# A minibinder on the strands and loops of an actinomycete cupin

The surface this binder covers, on a cupin from Actinomycetes, is a patch of β-strands bordered by loops. Leucine, valine, isoleucine and proline side chains give it a nonpolar character, with arginines, histidines and acidic residues among and around them.

Target sequence: MNTHHNGPARPPEAHLSAGEVTNLPAMGEELLADARSANSGSSARTARTVVTLPGLRVTLIALATGSELAEHEAPDAATLTCLTGRVTLRTADRTWPLGQGDIVAIPDRRHSLTAETDAAVLLTVRLA

Starting minibinder, 63 residues: MRRFTRRETRRRLRDAVRIARELLRERGADVATIYFNGYTFFVEVDDVLFLVESDGNYSELLV

A model of the two together, with the target as the first chain:
Amino acid sequence: MNTHHNGPARPPEAHLSAGEVTNLPAMGEELLADARSANSGSSARTARTVVTLPGLRVTLIALATGSELAEHEAPDAATLTCLTGRVTLRTADRTWPLGQGDIVAIPDRRHSLTAETDAAVLLTVRLA
Amino acid sequence: MRRFTRRETRRRLRDAVRIARELLRERGADVATIYFNGYTFFVEVDDVLFLVESDGNYSELLV
């Protein structure tokens, strides 16, 4: 009797679904590895939605050292939490260095983000 | 207290619809969802969330 099946499929694709228990530090390391392999320099980043609820979105973002998220308008009602590493949030006239465990309400102004180290951050946004 | 007029809100809604259509085509996607929280419009395509900016542009919401 031959028990061989078709060879293993490609590695399972990573999936995110609302309600799943997720270990953010571990996921952040996976996303960071993806960011490094996909890009080099200032655009090396990977993001994944970790929570989807009506009117609420939580996104994990991994940033390789030196990555910059370009300036854009503030969403209404959002927070940024630094889970690992160090990042700097900037507006035209102020900076907020954030380290592990820091949370900030995103300022109601155009802002950008720079990774001072390899970092993982959590963005929470009210959509409705 | 900032508010958009009804006319400005309608214009921003038109921007959101246009952006949703553009993103659907560009990404080959089947569904776009528009959110509105009373002030800001967002567009979601393929689990990527975009913020509709006041000038009619958009940005991927990564911070």

The structures here are computer models, and every effect on binding is a prediction drawn from them, not a measurement.

At the start, binder residues Phe42, Leu49, Leu51 and Leu61 together cover the target's Pro75, Leu123, Val125 and Leu127. Binder Glu44 and Glu53 form salt bridges with target Arg57 and Arg110, respectively. Each variant is built on the current lead, meaning the best design so far, and compared with it.

## The nonpolar patch and the binder's two ends

The first variant combines Y35F, L61M and L62A, and is expected to be a weaker binder than the starting design. In the current lead, binder Tyr35 hydrogen-bonds to target Arg57, Leu61 rests on the target's Pro75, Leu123 and Val125, and Leu62 lies against its Arg45, Ile61 and Leu69. The variant cannot be placed reliably on the target, so its contacts are unknown. Alanine probably gives up much of the leucine's packing, but the three swaps cannot be judged separately.

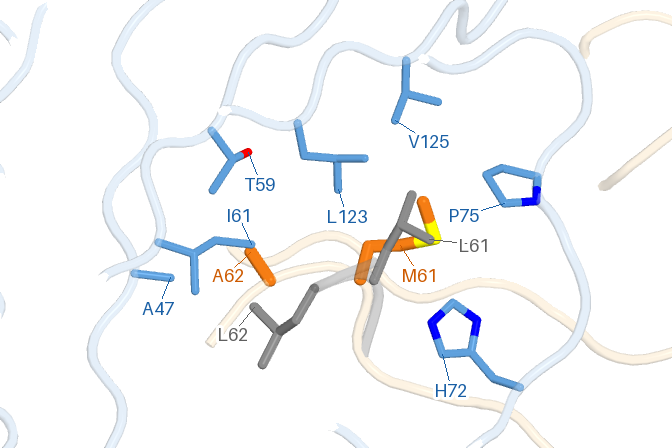
L61M and L62A, laid onto the earlier design's pose near target Ile61, Pro75, Leu123 and Val125, with old side chains gray, new ones orange and target residues blue. These views use one predicted model apiece and draw its polar contacts as dashes; the discussion ignores those that don't recur across predictions.

With F36L, D47S and L51M, predicted affinity decreases. Binder Phe36 and Asp47 only graze the target, whereas Leu51 sits against the target's Glu73 and Pro75. No dependable pose emerges for the variant. A more flexible side chain at position 51 or a disturbed first strand could be responsible, and the starting design stays in place.

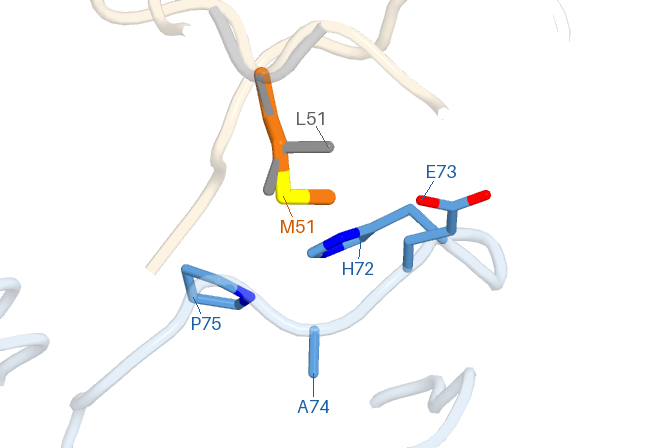
L51M, laid onto the earlier design's pose, beside target His72, Glu73, Ala74 and Pro75.

The single swap M1R is expected to give a stronger binder, and it becomes the current lead. Neither methionine nor arginine holds a steady contact with the target here. Elsewhere, binder Glu53 gains packing against target His72, but the contacts do not really explain the improvement.

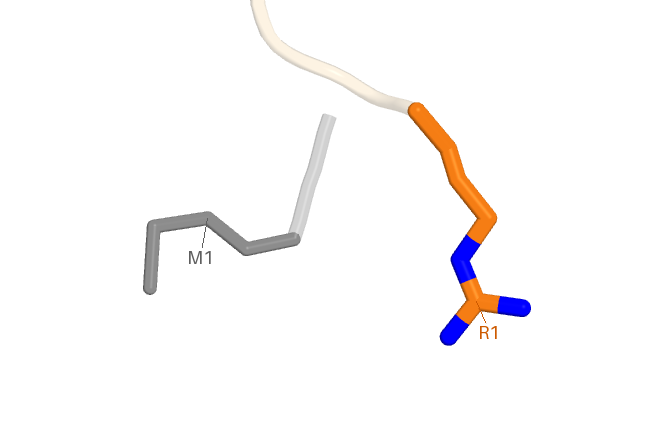
M1R, with the old binder laid onto the new pose and no target residue close enough to draw.

## The target's Glu73 loop and neighbouring strands

L51F leaves predicted affinity about the same. The binder's leucine touches target Glu73 and Pro75, and the larger ring also reaches His72 and Ala74. New hydrogen bonds to the target backbone appear elsewhere, but binder Glu53 loses its salt bridge to target Arg110 and its packing on His72, and binder Leu62 leaves target Leu69. Gains and losses appear to cancel, and Leu51 is kept.

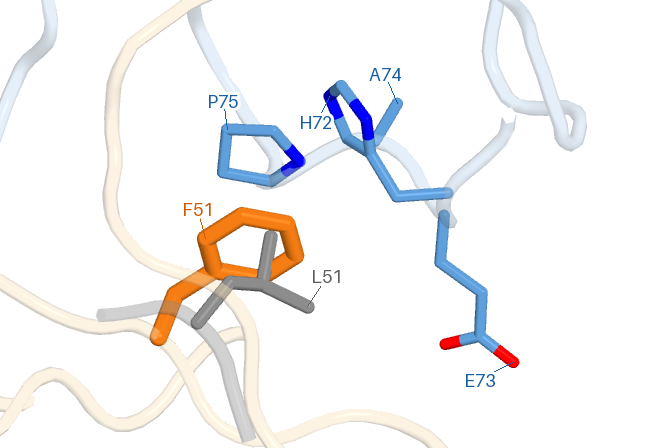
L51F against target His72, Glu73, Ala74 and Pro75.

Together, R12Y, I19V and S54P are expected to make a weaker binder. In the binder's helix, Arg12 only brushes target Glu73 and Ile19 has no lasting contact. Binder Ser54, however, hydrogen-bonds to that glutamate through both backbone and side chain. Proline has neither an amide hydrogen nor a hydroxyl, which makes it a reasonable suspect, although there is no trustworthy pose to check.

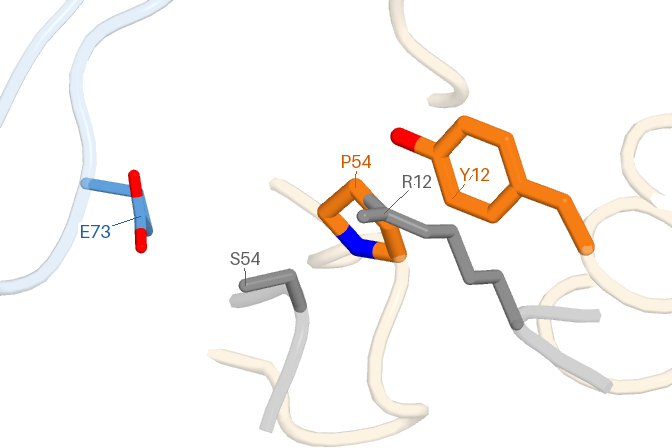
S54P and R12Y near target Glu73.

Predicted affinity also decreases with L62R alone. The binder's leucine lies against target Arg45 and Leu69, and the arginine variant has no well-defined placement. A likely reading is that this site suits a nonpolar side chain: leucine can pack along the hydrocarbon part of the target's arginine, whereas a second arginine brings like charges together.

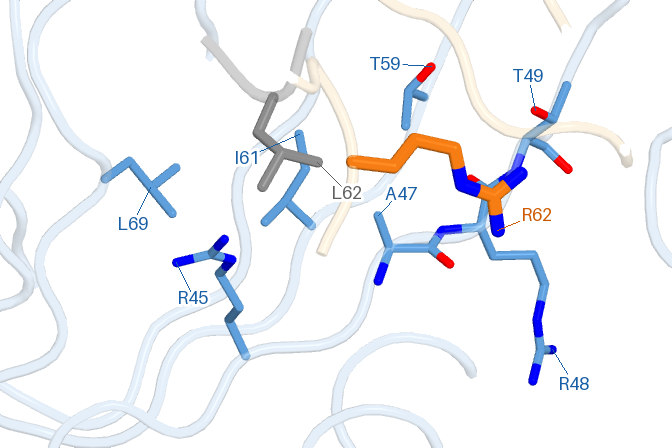
L62R, laid onto the earlier design's pose, among target residues including Arg45, Ile61 and Leu69.

The E53V variant is expected to bind about as well as the current lead, and is not carried forward. Binder Glu53 has mixed surroundings, attracted by target Arg110 but close to the negative charge of target Glu73. Valine removes both effects while still touching Glu73, so the trade may be roughly even. Packing on target His72 is also lost, as are binder Leu62's contacts with target Arg45 and Leu69.

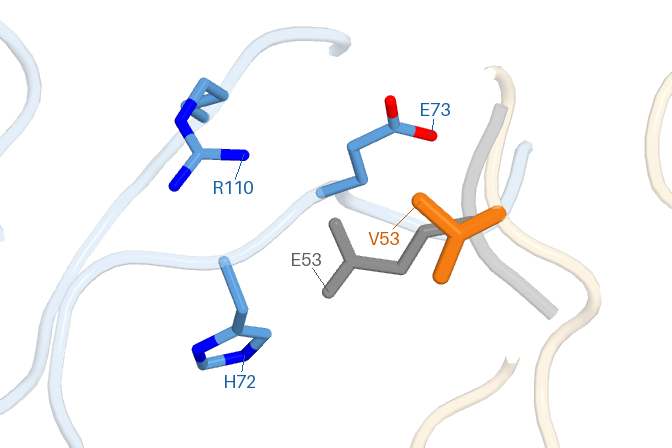
E53V beside target His72, Glu73 and Arg110.

When L49V, L61W and L62D are made together, predicted affinity decreases. All three binder leucines pack on the target: Leu49 on Arg57 and Leu127, Leu61 on Pro75, Leu123 and Val125, and Leu62 on Arg45 and Leu69. The swaps shorten the first, enlarge the second and charge the third. Any of these could spoil the fit, and the variant's pose is too uncertain to tell which.

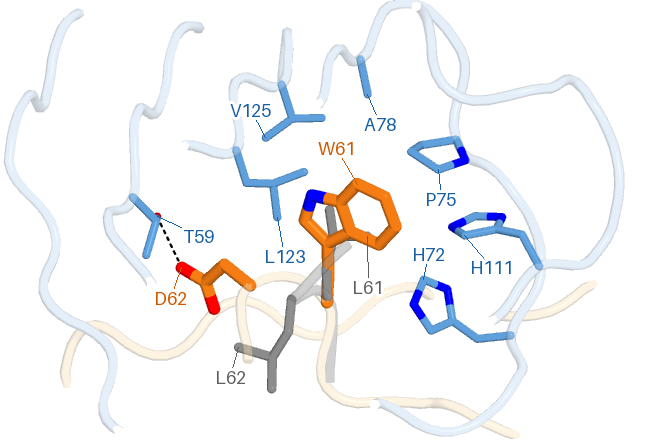
L61W and L62D with target residues including His72, Pro75, Leu123 and Val125.

A variant carrying F36L, E44K and L51D is expected to be a much weaker binder. It has no reliable pose, but the old contacts suggest two problems. Lysine replaces the binder's salt bridge to target Arg57 with a like charge, and aspartate puts a negative charge where leucine packed on target Glu73 and Pro75. The share due to each swap, including the one at the marginal position 36, is unknown.

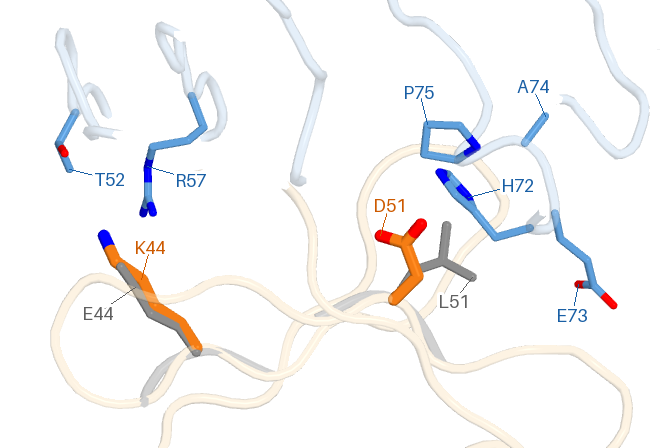
L51D and E44K, laid onto the earlier design's pose, near target Arg57, Glu73 and Pro75.

## Under the binder's C-terminal tail

With V63A, predicted affinity increases, and this variant becomes the current lead. The binder's valine packs against target Leu69, Leu80, His111 and Leu113. Alanine retains only the Leu113 packing, yet keeps the backbone hydrogen bonds to target His72 and His111, and binder Asp47 gains a backbone hydrogen bond to target Thr49. Perhaps the smaller residue lets the tail settle with less strain. Touching more residues need not mean fitting better.

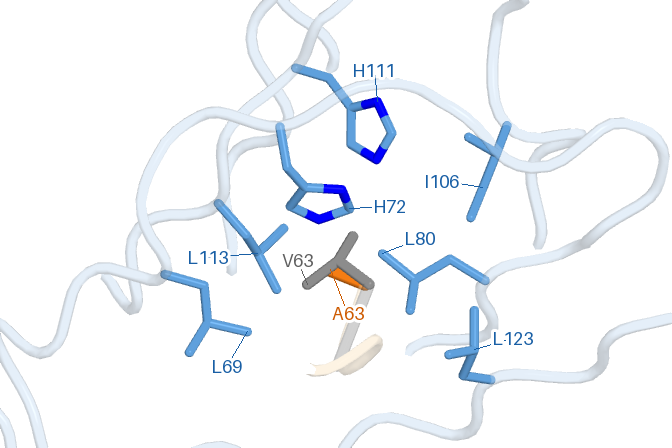
V63A among target residues including Leu69, His72, Leu80, His111 and Leu113.

Adding D30K, T40S and L61M is expected to produce a stronger binder, so all three are carried forward. Binder position 30 makes no steady contact before or after. Ser40 keeps threonine's hydrogen bond to the backbone of target Asp76 and adds packing on target Pro75, while Met61 stays on the target's Pro75 and Leu123 but leaves Val125. Binder Glu53 also gains a hydrogen bond to the backbone of target Glu73. No single swap can take the credit, though L61M, part of an earlier unfavourable set, is evidently acceptable in this one.

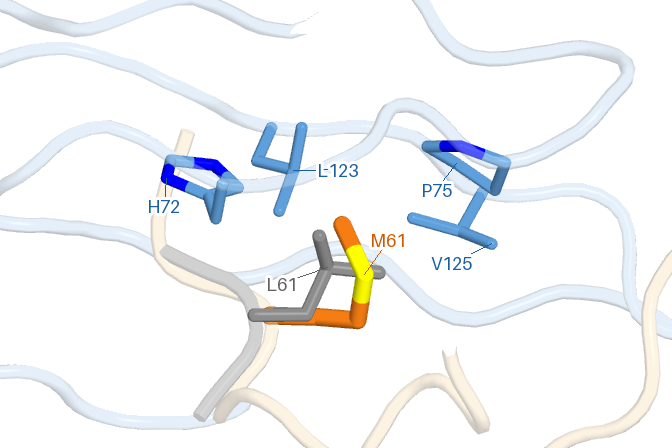
L61M near target His72, Pro75, Leu123 and Val125.

## Around target Arg57 and Leu127

Predicted affinity decreases for the combination of Y39R, L49V and S54E. Binder Leu49 spans target Arg57, Val125 and Leu127, a surface the shorter valine hardly reaches. Glu54 keeps the backbone hydrogen bond to target Glu73 but replaces serine's side-chain bond with a like charge. New salt bridges form, including one from binder Arg39 to target Asp108, but they apparently fail to offset the lost packing and added repulsion.

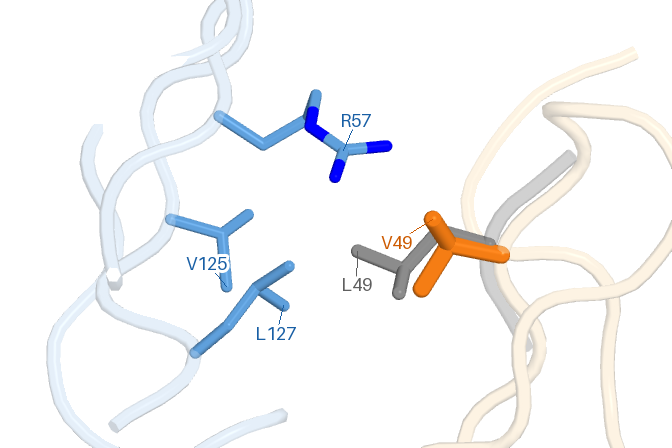
L49V facing target Arg57, Val125 and Leu127.

On its own, L49M is expected to give a weaker binder. Methionine still touches target Leu127 but no longer Arg57 or Val125. Binder Met61 picks up target Val125, while binder Ser59 and Ala63 lose their packing on target His72 and Leu113. Taken with the valine variant, this suggests that position 49 needs leucine's particular reach and branching as well as its nonpolar character.

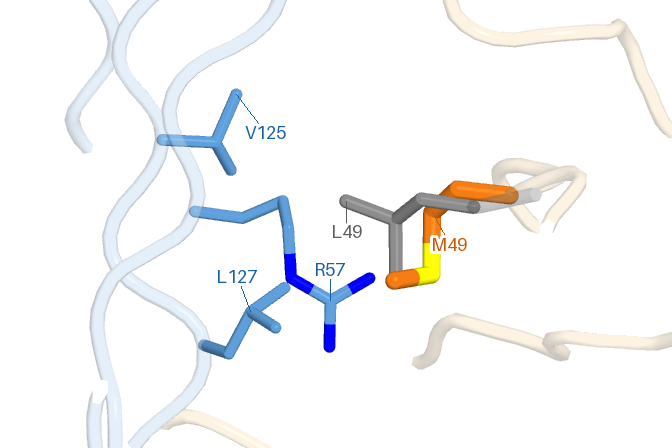
L49M facing target Arg57, Val125 and Leu127.

The swap F50Y increases predicted affinity and joins the current lead. Neither ring has a steady contact with the target, and no contacts change elsewhere, so the interface offers no explanation. The added hydroxyl might help the binder's own third strand, which carries Leu49 and Leu51, but that is conjecture.

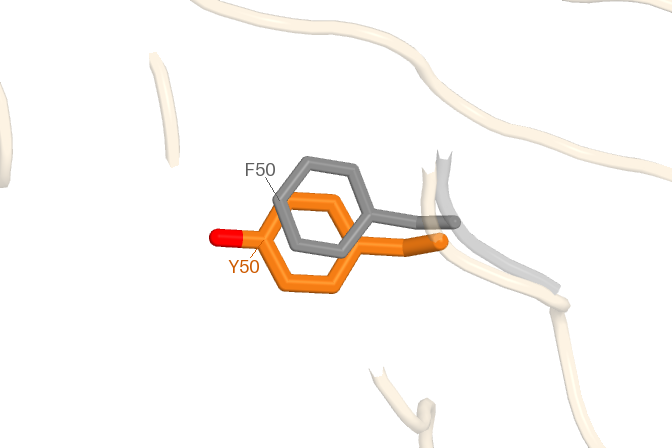
F50Y, with no target residue near enough to be drawn.

Next come A29F, Y35I and Y39R, which are expected to make a stronger binder and are all retained. Binder position 29 stays out of steady contact. Ile35 keeps the packing on target Leu127 but gives up tyrosine's hydrogen bonds to target Arg10 and Arg57. Arg39 lies against target Asp76, as tyrosine did, though near the like charge of target Arg126.

The surroundings also rearrange. Binder Arg1 now hydrogen-bonds to the backbone of target Ala74, touches Asp76 and takes over the salt bridge to Asp108 from binder Arg2, while binder Asn37 loses some hydrogen bonding. The gain may come from this reorganisation, but it cannot be assigned to one swap.

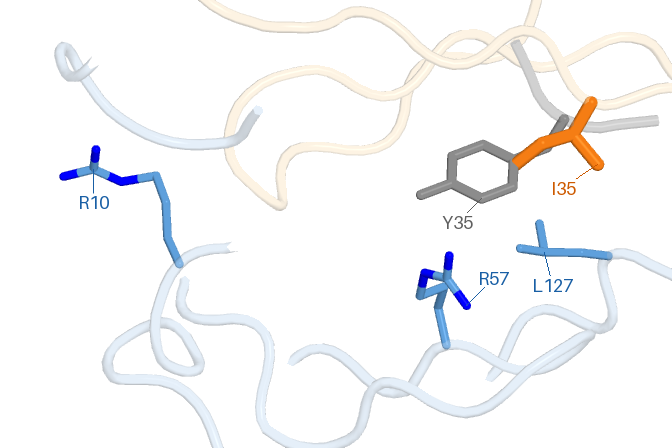
Y35I near target Arg10, Arg57 and Leu127.

## Along the target loop from His72 to Asp76

With S54P as the only swap, predicted affinity decreases sharply. Proline still touches target Glu73, but serine's backbone and side-chain hydrogen bonds are gone. Binder Arg1 also loses its hold on target Ala74, Asp76 and Asp108. The serine seems to anchor this stretch of the interface, which supports the suspicion raised by the earlier variant containing this proline.

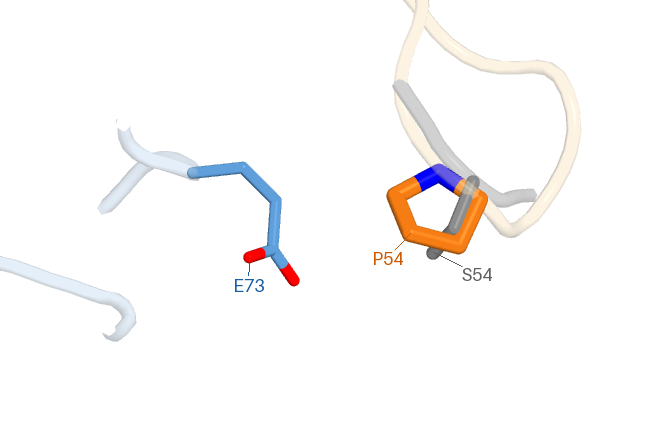
S54P beside target Glu73.

The L51Y variant is expected to be a weaker binder. Tyrosine touches the same target residues as leucine: Glu73, Ala74 and Pro75. Elsewhere, binder Arg1 loses its hydrogen bond to target Ala74, binder Asn37 stops packing on target Leu127, and binder Arg39 trades packing for a salt bridge with target Asp76. Since phenylalanine was about neutral in an earlier lead, ring size alone is an unlikely cause. The hydroxyl or the changed surroundings may matter more.

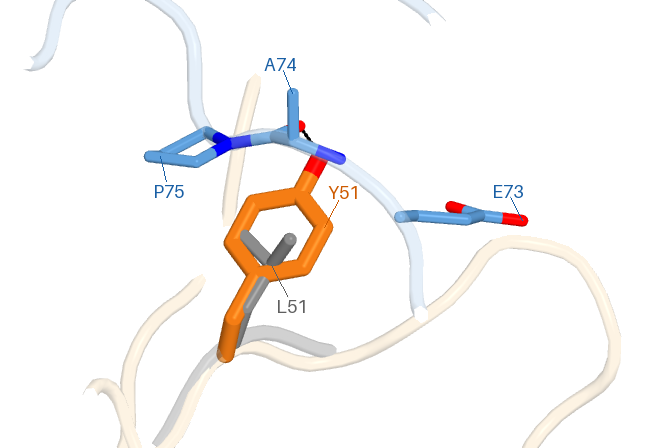
L51Y against target Glu73, Ala74 and Pro75.

R1K, K30S and N37Y together bring a large decrease in predicted affinity. In the current lead, binder Asn37 hydrogen-bonds to target Asp76 and the backbone of Leu127, binder Arg1 engages target Ala74, Asp76 and Asp108, and binder Lys30 has no steady partner. The variant cannot be positioned with confidence. Tyrosine may be too bulky for asparagine's place, and lysine may not reproduce arginine's hydrogen bonding, but neither idea is tested alone.

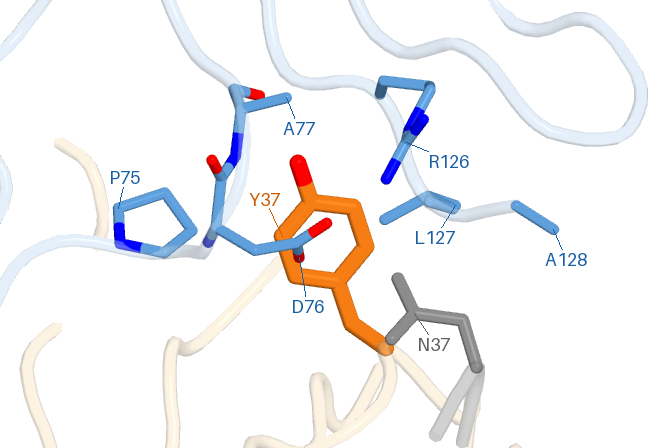
N37Y, laid onto the earlier design's pose, near target Asp76, Arg126 and Leu127.

After S59T, predicted affinity is essentially unchanged, and the current lead keeps its serine. Both side chains rest against target His72, so the extra methyl group seems to be tolerated. Binder Glu53 loses both its salt bridge to target Arg110 and its unfavourable closeness to the charge of target Glu73, changes that may offset each other.

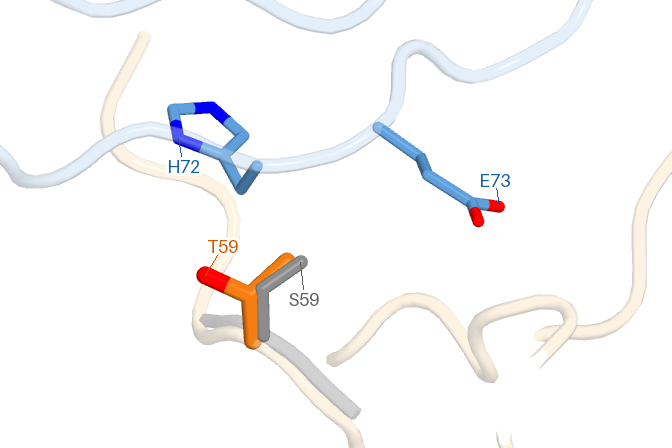
S59T beside target His72 and Glu73.

## The interface as a whole

The best design overall carries M1R, A29F, D30K, Y35I, Y39R, T40S, F50Y, L61M and V63A. It is expected to be a much stronger binder than the starting design, and its interface is modelled with confidence.

Final sequence: RRRFTRRETRRRLRDAVRIARELLRERGFKVATIIFNGRSFFVEVDDVLYLVESDGNYSEMLA

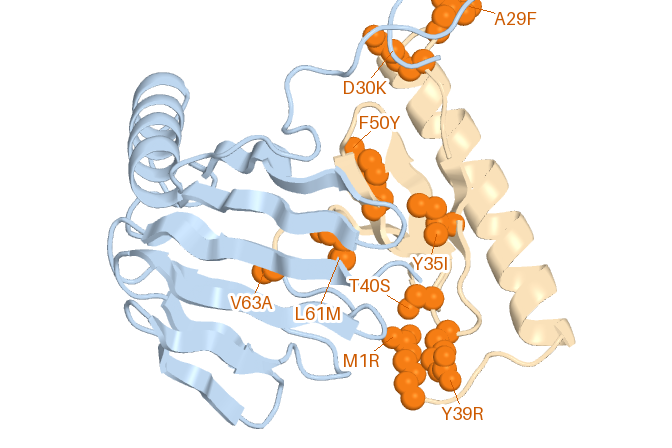
The whole final complex, with the target pale blue, the binder pale orange and side chains that differ from the start as orange spheres.

The predictions favor a nonpolar centre of well-matched side chains over the target's Pro75, Val125 and Leu127. Binder Phe42 sits there, though it is never varied. Leucine is preferred at position 49, and nothing tried improves on leucine at 51. In the binder's tail, the favored pattern is leucine or methionine at 61, leucine at 62, and a small alanine at 63 whose backbone bonds to target His72 and His111.

Around that centre, the predictions favor compact polar residues and complementary charges. Binder Ser54, bonded to target Glu73, has the clearest support. Binder Asn37 and Ser40 meet target Asp76, binder Glu44 pairs with target Arg57, and binder Arg1 pairs with target Asp108. Binder positions 53 and 59 look more forgiving, and tyrosine at 50 helps without any steady target contact.

The swaps to avoid, on these predictions, are proline at 54, arginine at 62, methionine at 49 and tyrosine at 51, each unfavourable on its own. Evidence from combined swaps also argues, less firmly, against shortening 49 or 62, placing acidic residues at 51, 54 or 62, reversing the charge at 44, or putting a bulky ring at 37.